# A nanobody against an HPr family phosphocarrier protein

The target was an HPr family phosphocarrier protein from a Lachnospiraceae bacterium.

Target sequence: MLKKTVTIGMANGLDANEIAVLVQKSCKYSASVHLQIGTKKVNAKSIMGMLNICEAKGTEITLICDGSDEEKALNDIAAYIESGK

Starting nanobody, numbered sequentially along the chain: QVQLQESGGGLVQPGGSLRLSCTASESNFIIASWGWYRQISGKERELVARIVRAGSRTDYSDSVKGRFTITRDNTKNTVYLQMNSLKRGDTAVYYCNANIVLFLRGYDIWGQGTQVTVSS

Here is the predicted structure of the unmutated complex.
């Protein structure tokens, strides 16, 4: 299990398109992927779960990846959240 | 087909108030956020206010903070903009925006616009 605090760098924050892309990226990995802010923890592979986190640019969130490809998942998803790319 | 229907625009004197509303047609999509934008004649469309579907997060442009309030009713698929202390510089076409998720893709859906004119 790997954890990393990331700062949302996407201009629109986590809005519909950014959430959809993040879910698609998360689903490529066998590792579990979760995002946590405060006490709220959501499954990043669930579009419905992620729609409950619509955070703005500049917000810090914790990325949690746990599984055989957890390092690849963490690096790819963290880079996306921080740059939108 | 998703359509947004705005209402509540019109002519109002400086210092007056208007309330805009915007309703999405029923559809198989999920709204992630709502926005109100405006286009002042001769200028680009600009953000006025934005509200997320979940929680209470709102964003306002500096020019409307303290005068405008965005709210939503998720059960009616409706967003509102209460505009108080209106100024001549608020004259514009106001557009409703819904940022939606459909088939794991994000889309922006726009209304046709409603005219707000602030004039004595």
């Amino acid at each position: 299990m790997l954890k990393k605090t990331v700062t949302i760098g996407m201009a629109n924050g986590l809005d519909a398109n950014e959430i959809a892309v993040l879910v698609q990226k998360s689903c490529k990995y066998s590792a579990s992927v979760h995002l946590q802010i405060g006490t709220k923890k959501v499954n990043a592979k669930s579009i419905m779960g992620m729609l409950n986190i619509c955070e703005a640019k500049g917000t810090e969130i914790t990325l949690i990846c746990d599984g055989s490809d957890e390092e690849k998942a963490l690096n790819d998803i963290a880079a996306y959240i921080e740059s939108g790319k | 087909q998703v359509q947004l229907q705005e209402s509540g625009g019109g002519l109002v004197q400086p210092g007056g108030s208007l309330r805009l509303s915007c309703t999405a047609s029923e559809s198989n999509f999920i709204i992630a956020s709502w926005g109100w934008y405006r286009q002042i004649s001769g200028k680009e469309r600009e953000l006025v206010a934005r509200i997320v579907r979940a929680g209470s997060r709102t964003d306002y442009s500096d020019s409307v903070k303290g005068r405008f309030t965005i709210t939503r009713d998720n059960t009616k698929n409706t967003v509102y903009l209460q505009m108080n202390s209106l100024k001549r510089g608020d004259t514009a076409v106001y557009y409703c925006n819904a940022n939606i998720v459909l088939f794991l893709r994000g889309y922006d859906i726009w209304g046709q616009g409603t005219q707000v004119t602030v004039s004595s």

Nothing here was measured: all structures and effects on binding were computed.

## The binder's three loops

The first mutant changed the binder from A to Y at position 32 in CDR1, A to P at 54 in CDR2 and G to A at 106 in CDR3. Their original contacts were unknown, as the starting design had no reliable placement on the target. The mutant came out behind in the prediction. It had no reliable placement either, so contacts offered no explanation.

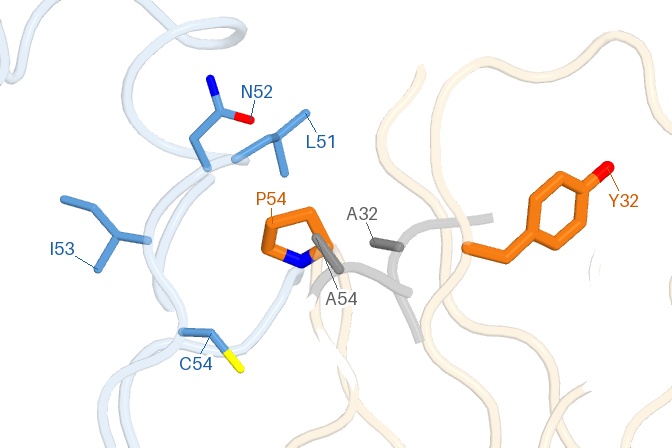
A to Y at 32 and A to P at 54 near target L51 to C54, with old side chains gray, new ones orange and target residues blue. The close-ups each come from a single predicted structure, whose polar contacts are dashed; the text counts only contacts that most of the models share.

Next came L to D at position 104, a CDR3 site with no established contacts. Predicted affinity fell. The pose stayed uncertain, though a charge may have been a poor substitute for a hydrophobic side chain.

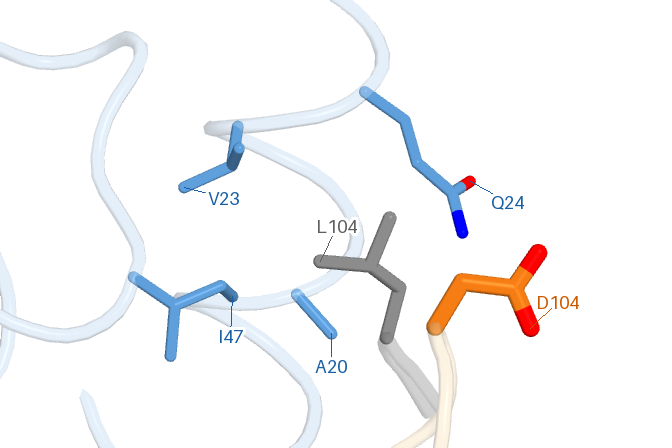
L to D at 104, with target A20, V23, Q24 and I47.

Still on the starting design, I to L at position 30 altered a CDR1 residue whose partners were unknown. Predicted binding was stronger, and this became the best design so far. The model now settled on a pose, with L30 against the target's helical M48 and L51. Moving the side chain's branch away from the backbone may have suited that hydrophobic surface.

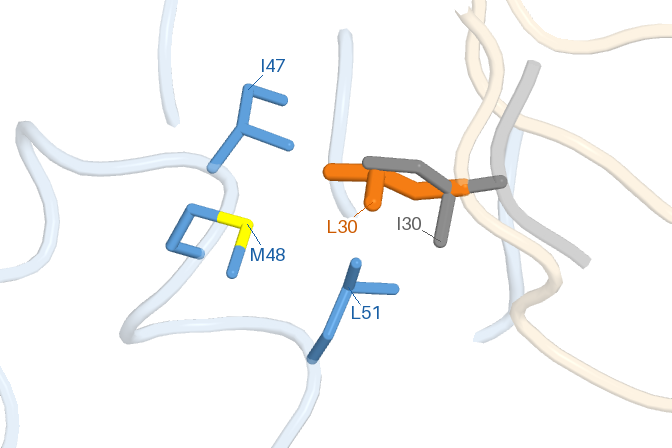
I to L at 30, with target I47, M48 and L51.

## CDR2 and the target's C54 to A56 loop

The mutation R to T at position 57 replaced an arginine resting on target A56. The predicted effect was negative. The pose became uncertain again, perhaps because threonine lacked arginine's reach.

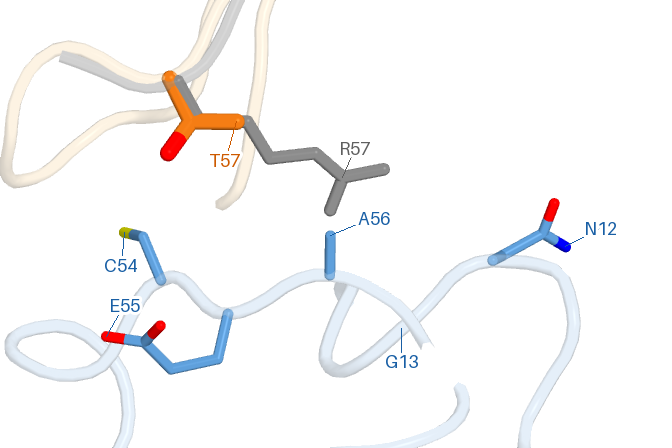
R to T at 57, with target N12, G13 and C54 to A56.

The next mutant paired S to L at position 33 with V to N at 52. The serine had hydrogen-bonded to target D15, and the valine had lain against target C54. The modelled interaction got much stronger, and both mutations were kept.

L33 now packed against D15, and the binder's N52 hydrogen-bonded to the C54 backbone. Binder S56 gained a hydrogen bond to target E55, and R57 gained others to the backbone of target N12 and L14. Meanwhile, L30 loosened from M48 and L51, and binder A54 left target N52. The new polar network probably outweighed those losses, though neither mutation could be credited alone.

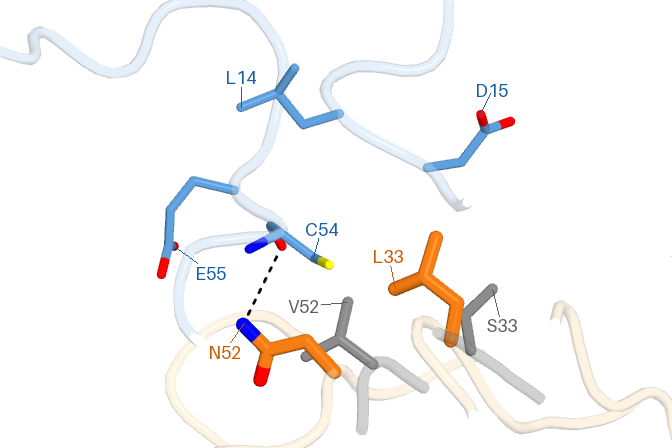
S to L at 33 and V to N at 52, with target L14, D15, C54 and E55.

Three CDR2 mutations followed: N to D at position 52, S to T at 56 and R to S at 57. The old residues had hydrogen-bonded to the target at C54, at E55, and at N12, L14 and E55, respectively, with R57 also packing on E55 and A56. Predicted affinity fell sharply. No dependable pose remained, plausibly because removing a positive charge and adding a negative one suited acidic D15 and E55 badly.

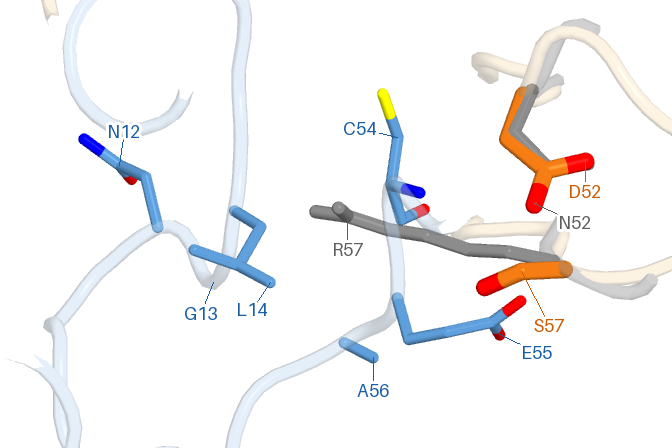
R to S at 57 and N to D at 52, with target N12 to L14 and C54 to A56.

Another mutant combined L to D at position 30, which grazed target M48 and L51, with N to H at 52, the partner of the C54 backbone. It came out far behind in the prediction. The model could not place it reliably. Either a charge beside hydrophobic residues or a ring in place of the small amide could have been responsible.

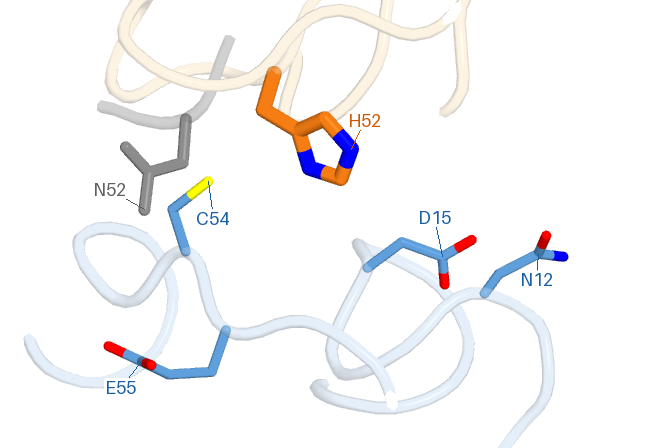
N to H at 52, with target N12, D15, C54 and E55.

## Contacts on either side of CDR2

With L to T at position 33 and L to G at 104, two leucines went together. The first had packed on target D15; the second had packed on target Q24 and I47 and hydrogen-bonded to Q24 through its backbone. Predicted binding was much weaker. The pose was no longer clear, possibly because both sites had lost hydrophobic bulk.

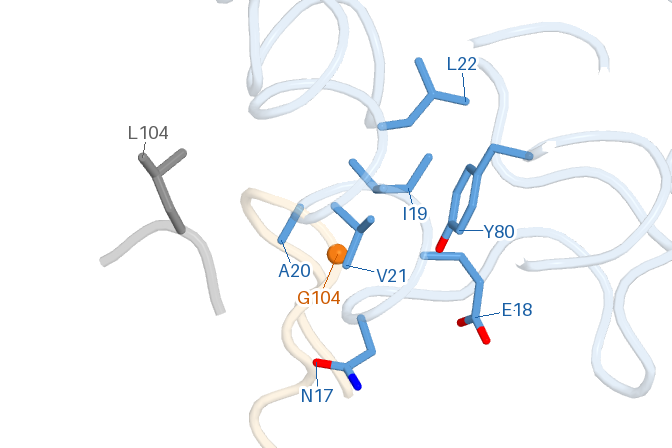
L to G at 104, with target N17 to L22 and Y80.

Then came N to D at position 28, L to I at 30 and F to R at 103. Of the old residues, only L30 met the target, lightly, at M48 and L51. The predicted effect was negative. Yet I30 packed on both, binder L33 and N52 added packing on target C54, and D28 and R103 made no lasting contact. The contacts did not explain this result.

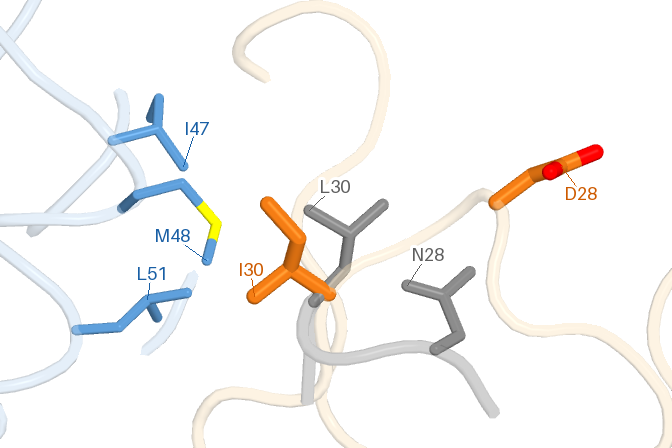
L to I at 30 and N to D at 28, with target I47, M48 and L51.

Two CDR2 arginines were exchanged next, R to L at position 50 and R to Y at 57. Both had hydrogen-bonded to the backbone of target N12, and R57 also reached L14, E55 and A56. The modelled interaction got much weaker. No firm pose emerged, suggesting that these loops needed long, positive hydrogen-bond donors.

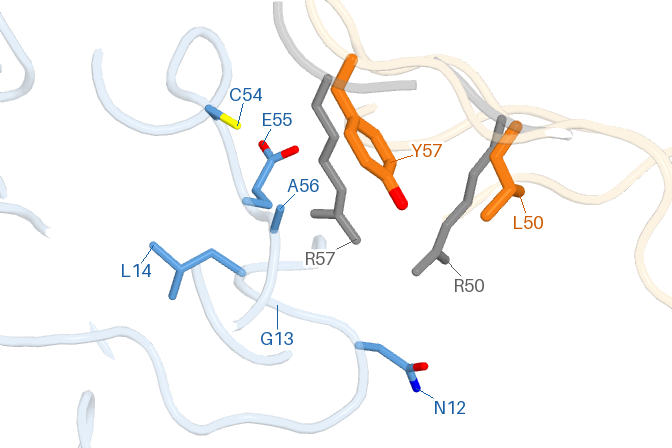
R to Y at 57 and R to L at 50, with target N12 to L14 and C54 to A56.

One mutant joined D to N at position 59, which brushed target A56, with L to F at 104, which sat on target Q24 and I47. Predicted affinity fell. F104 kept the leucine's contacts and N59 had no steady partner. Binder L33 and N52 gained packing on target C54, but R57 lost its bond to target L14. The cause remained unclear.

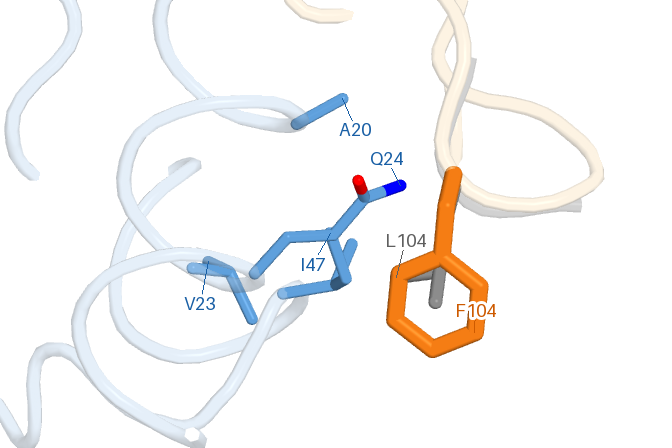
L to F at 104, with target A20, V23, Q24 and I47.

The following mutations were N to D at position 52, L to T at 104 and R to Y at 105. The old residues had bonded to target C54, packed on Q24 and I47, and skimmed A20, respectively. This mutant landed far behind in the prediction. Its placement was uncertain. Aspartate, unlike asparagine, could not donate a side-chain hydrogen bond, and threonine offered less packing surface, so either may have contributed.

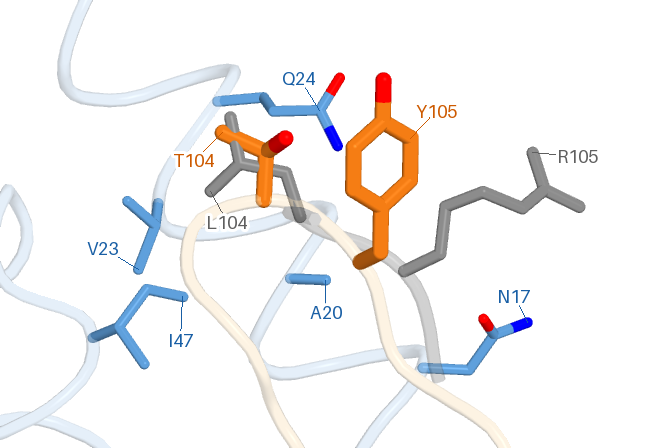
L to T at 104 and R to Y at 105, with target N17, A20, V23, Q24 and I47.

## Position 56 and the target's E55

On its own, S to D at position 56 replaced a hydrogen-bond partner of target E55. Predicted binding was weaker. D56 formed a salt bridge with target K40, and binder L30 and L33 packed more closely, but the bond to E55 was gone and R57 lost its bond to target L14. The salt bridge apparently did not repay the disturbance.

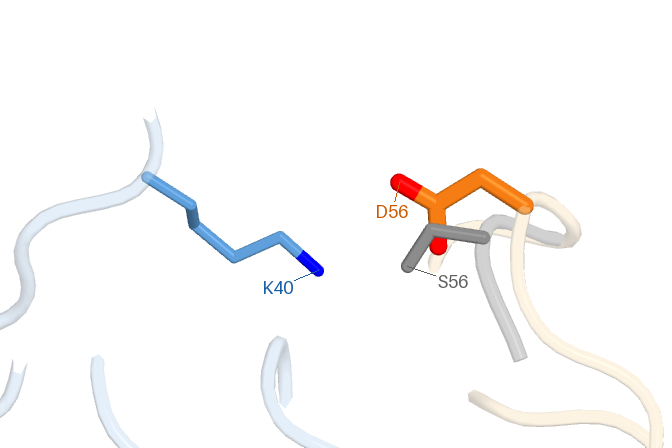
S to D at 56, with target K40.

The same S to D at position 56 was then combined with L to I at 30, changing the residues beside target E55 and target M48 and L51. The predicted effect was strongly negative. D56 again reached K40, and I30 packed on M48 and L51. Although R57 gained packing on target C54, it lost its bonds to N12 and L14, and binder N52 lost its bond to C54. Only position 30 differed from the previous mutant, suggesting that leucine there better supported the CDR2 network.

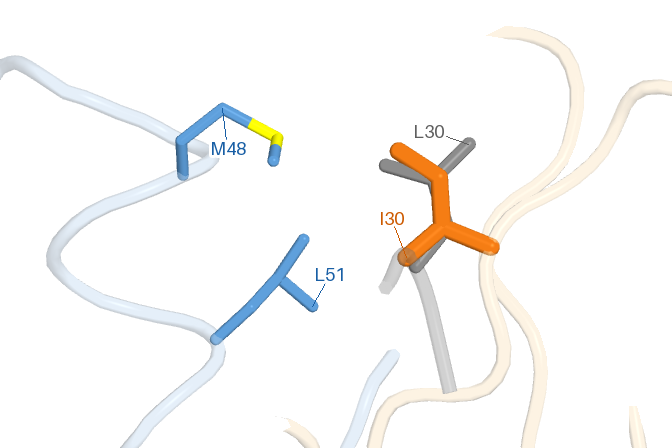
L to I at 30, with target M48 and L51.

## CDR1, CDR3 and the target's helices

CDR3 took three mutations: N to Y at position 99, L to G at 104 and G to K at 106. N99 had packed on target A16 and bonded to its backbone, L104 had held Q24 and I47, and G106 had grazed A16, N17 and A20. Predicted affinity dropped steeply. The mutant had no reliable pose, perhaps through crowding near A16 and lost packing at Q24.

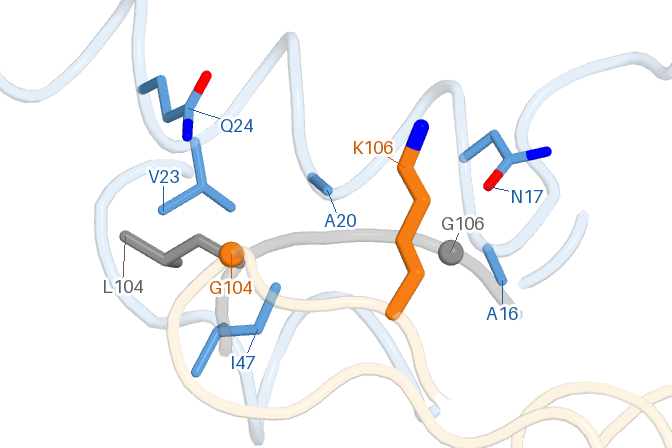
L to G at 104 and G to K at 106, with target A16, N17, A20, V23, Q24 and I47.

Three aromatic residues were replaced next: F to A at position 29, W to M at 34 and F to N at 103. Only F29 had touched the target, faintly, at M48 and L51. The mutant came out ahead in the prediction and became the best design so far. None of the new residues made steady contact, but L30 now packed on target I47, M48 and L51, while R57 lost its bond to target L14. Shedding bulk may have let CDR1 settle closer, though no single mutation was isolated.

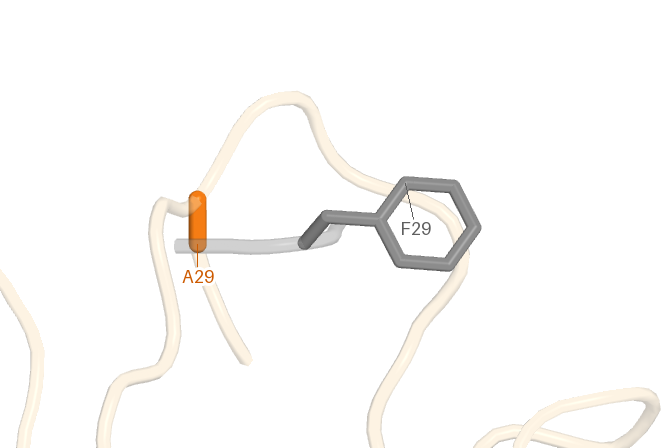
F to A at 29, with no target residue close enough to be drawn.

On that design came L to A at position 30, L to Y at 33 and L to F at 104. These leucines had contacted the target at I47, M48 and L51, at D15, and at Q24, respectively. The modelled interaction got far weaker. A30 hardly reached its partners. Y33 added packing and a hydrogen bond at target C54, and F104 added I47, but F104's backbone bond to Q24 and binder N52's bond to target E55 were lost. The larger rings apparently could not make up for the losses.

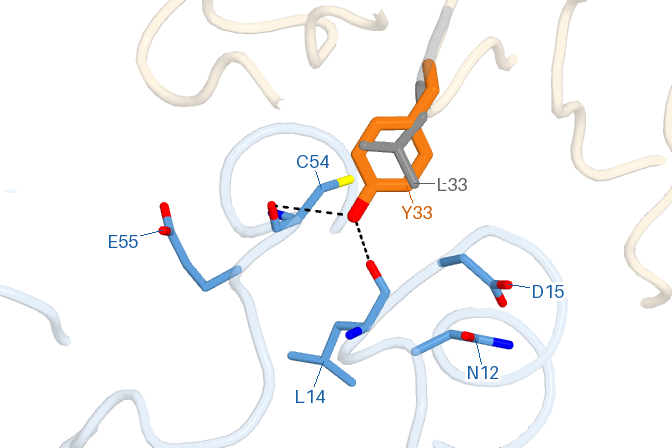
L to Y at 33, with target N12, L14, D15, C54 and E55.

The mutations D to Q at position 59 and I to G at 100 changed residues that only brushed target A56 and A16, respectively. Predicted binding was much weaker. Q59 had no steady partner and G100 still brushed A16. Binder L33 gained target C54, but L30 lost I47, A32 lost A16, and N52 lost its bond to E55. Glycine may have loosened CDR3 and its neighbors.

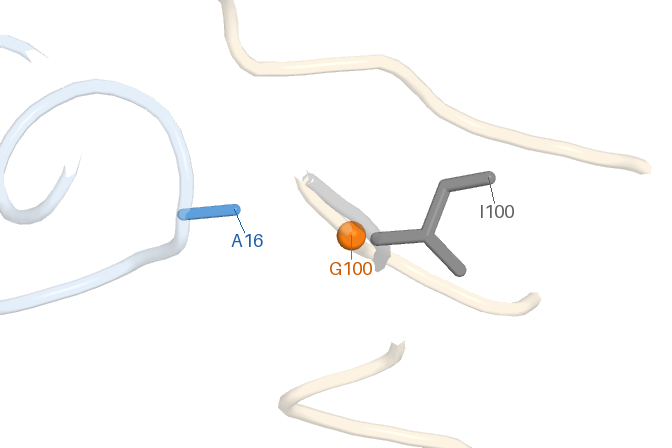
I to G at 100, with target A16.

The mutation G to R at position 106 replaced a glycine lying just against target A16 and N17. Predicted affinity fell a long way. The pose became uncertain, suggesting that the site had little room for a side chain or needed glycine's backbone freedom.

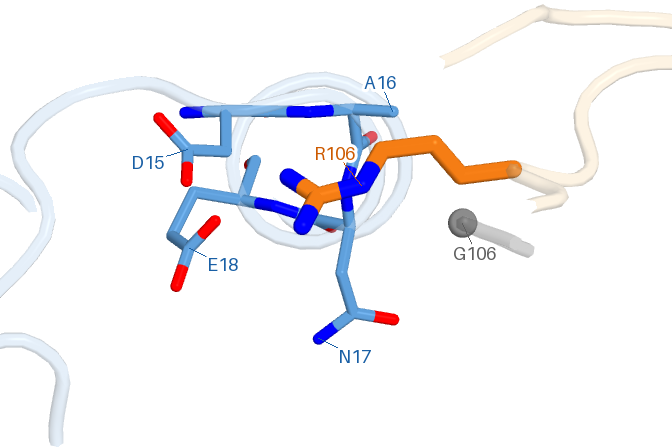
G to R at 106, with target D15 to E18.

## The whole interface

The best design overall carried I to L at position 30, S to L at 33, V to N at 52, F to A at 29, W to M at 34 and F to N at 103. It came out far ahead of the start in the prediction, with a confidently modelled interface.

Final sequence: QVQLQESGGGLVQPGGSLRLSCTASESNALIALMGWYRQISGKERELVARINRAGSRTDYSDSVKGRFTITRDNTKNTVYLQMNSLKRGDTAVYYCNANIVLNLRGYDIWGQGTQVTVSS

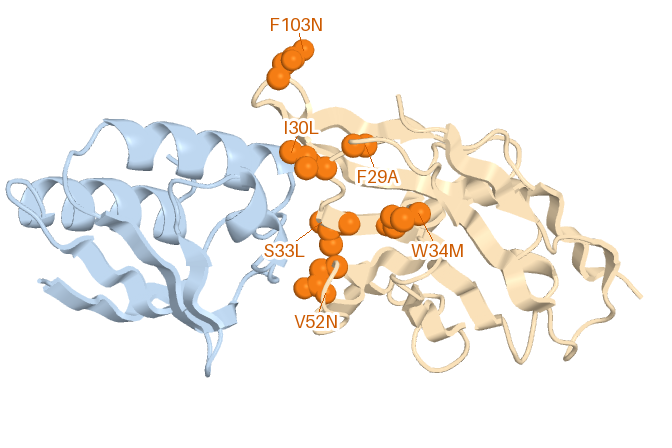
The final complex, with the target pale blue, the binder pale orange and the mutated side chains as orange spheres.

At the target's acidic loops, the predictions favored positive charges and hydrogen-bond donors. Binder R50 and R57 formed salt bridges with target D15, and R57 also bonded to the backbone of N12, C54 and E55. Binder N52 bonded to C54 and E55, S56 bonded to E55, and L33 packed on D15.

At the helices, they favored medium-sized aliphatic side chains: binder L30 on target I47, M48 and L51, V101 on A16 and I47, and L104 on Q24. Binder A32 and N99 sat against target A16, with N99 bonding to its backbone, and R53 packed on target L51.

The predictions disfavored replacing R57, putting aspartate at 56 or 104, and enlarging G106. On evidence from combined mutations, they also argued against aspartate at 52, smaller residues at 30 or 104, and glycine at 100. Extra contacts were not enough when the CDR2 hydrogen bonds were disturbed.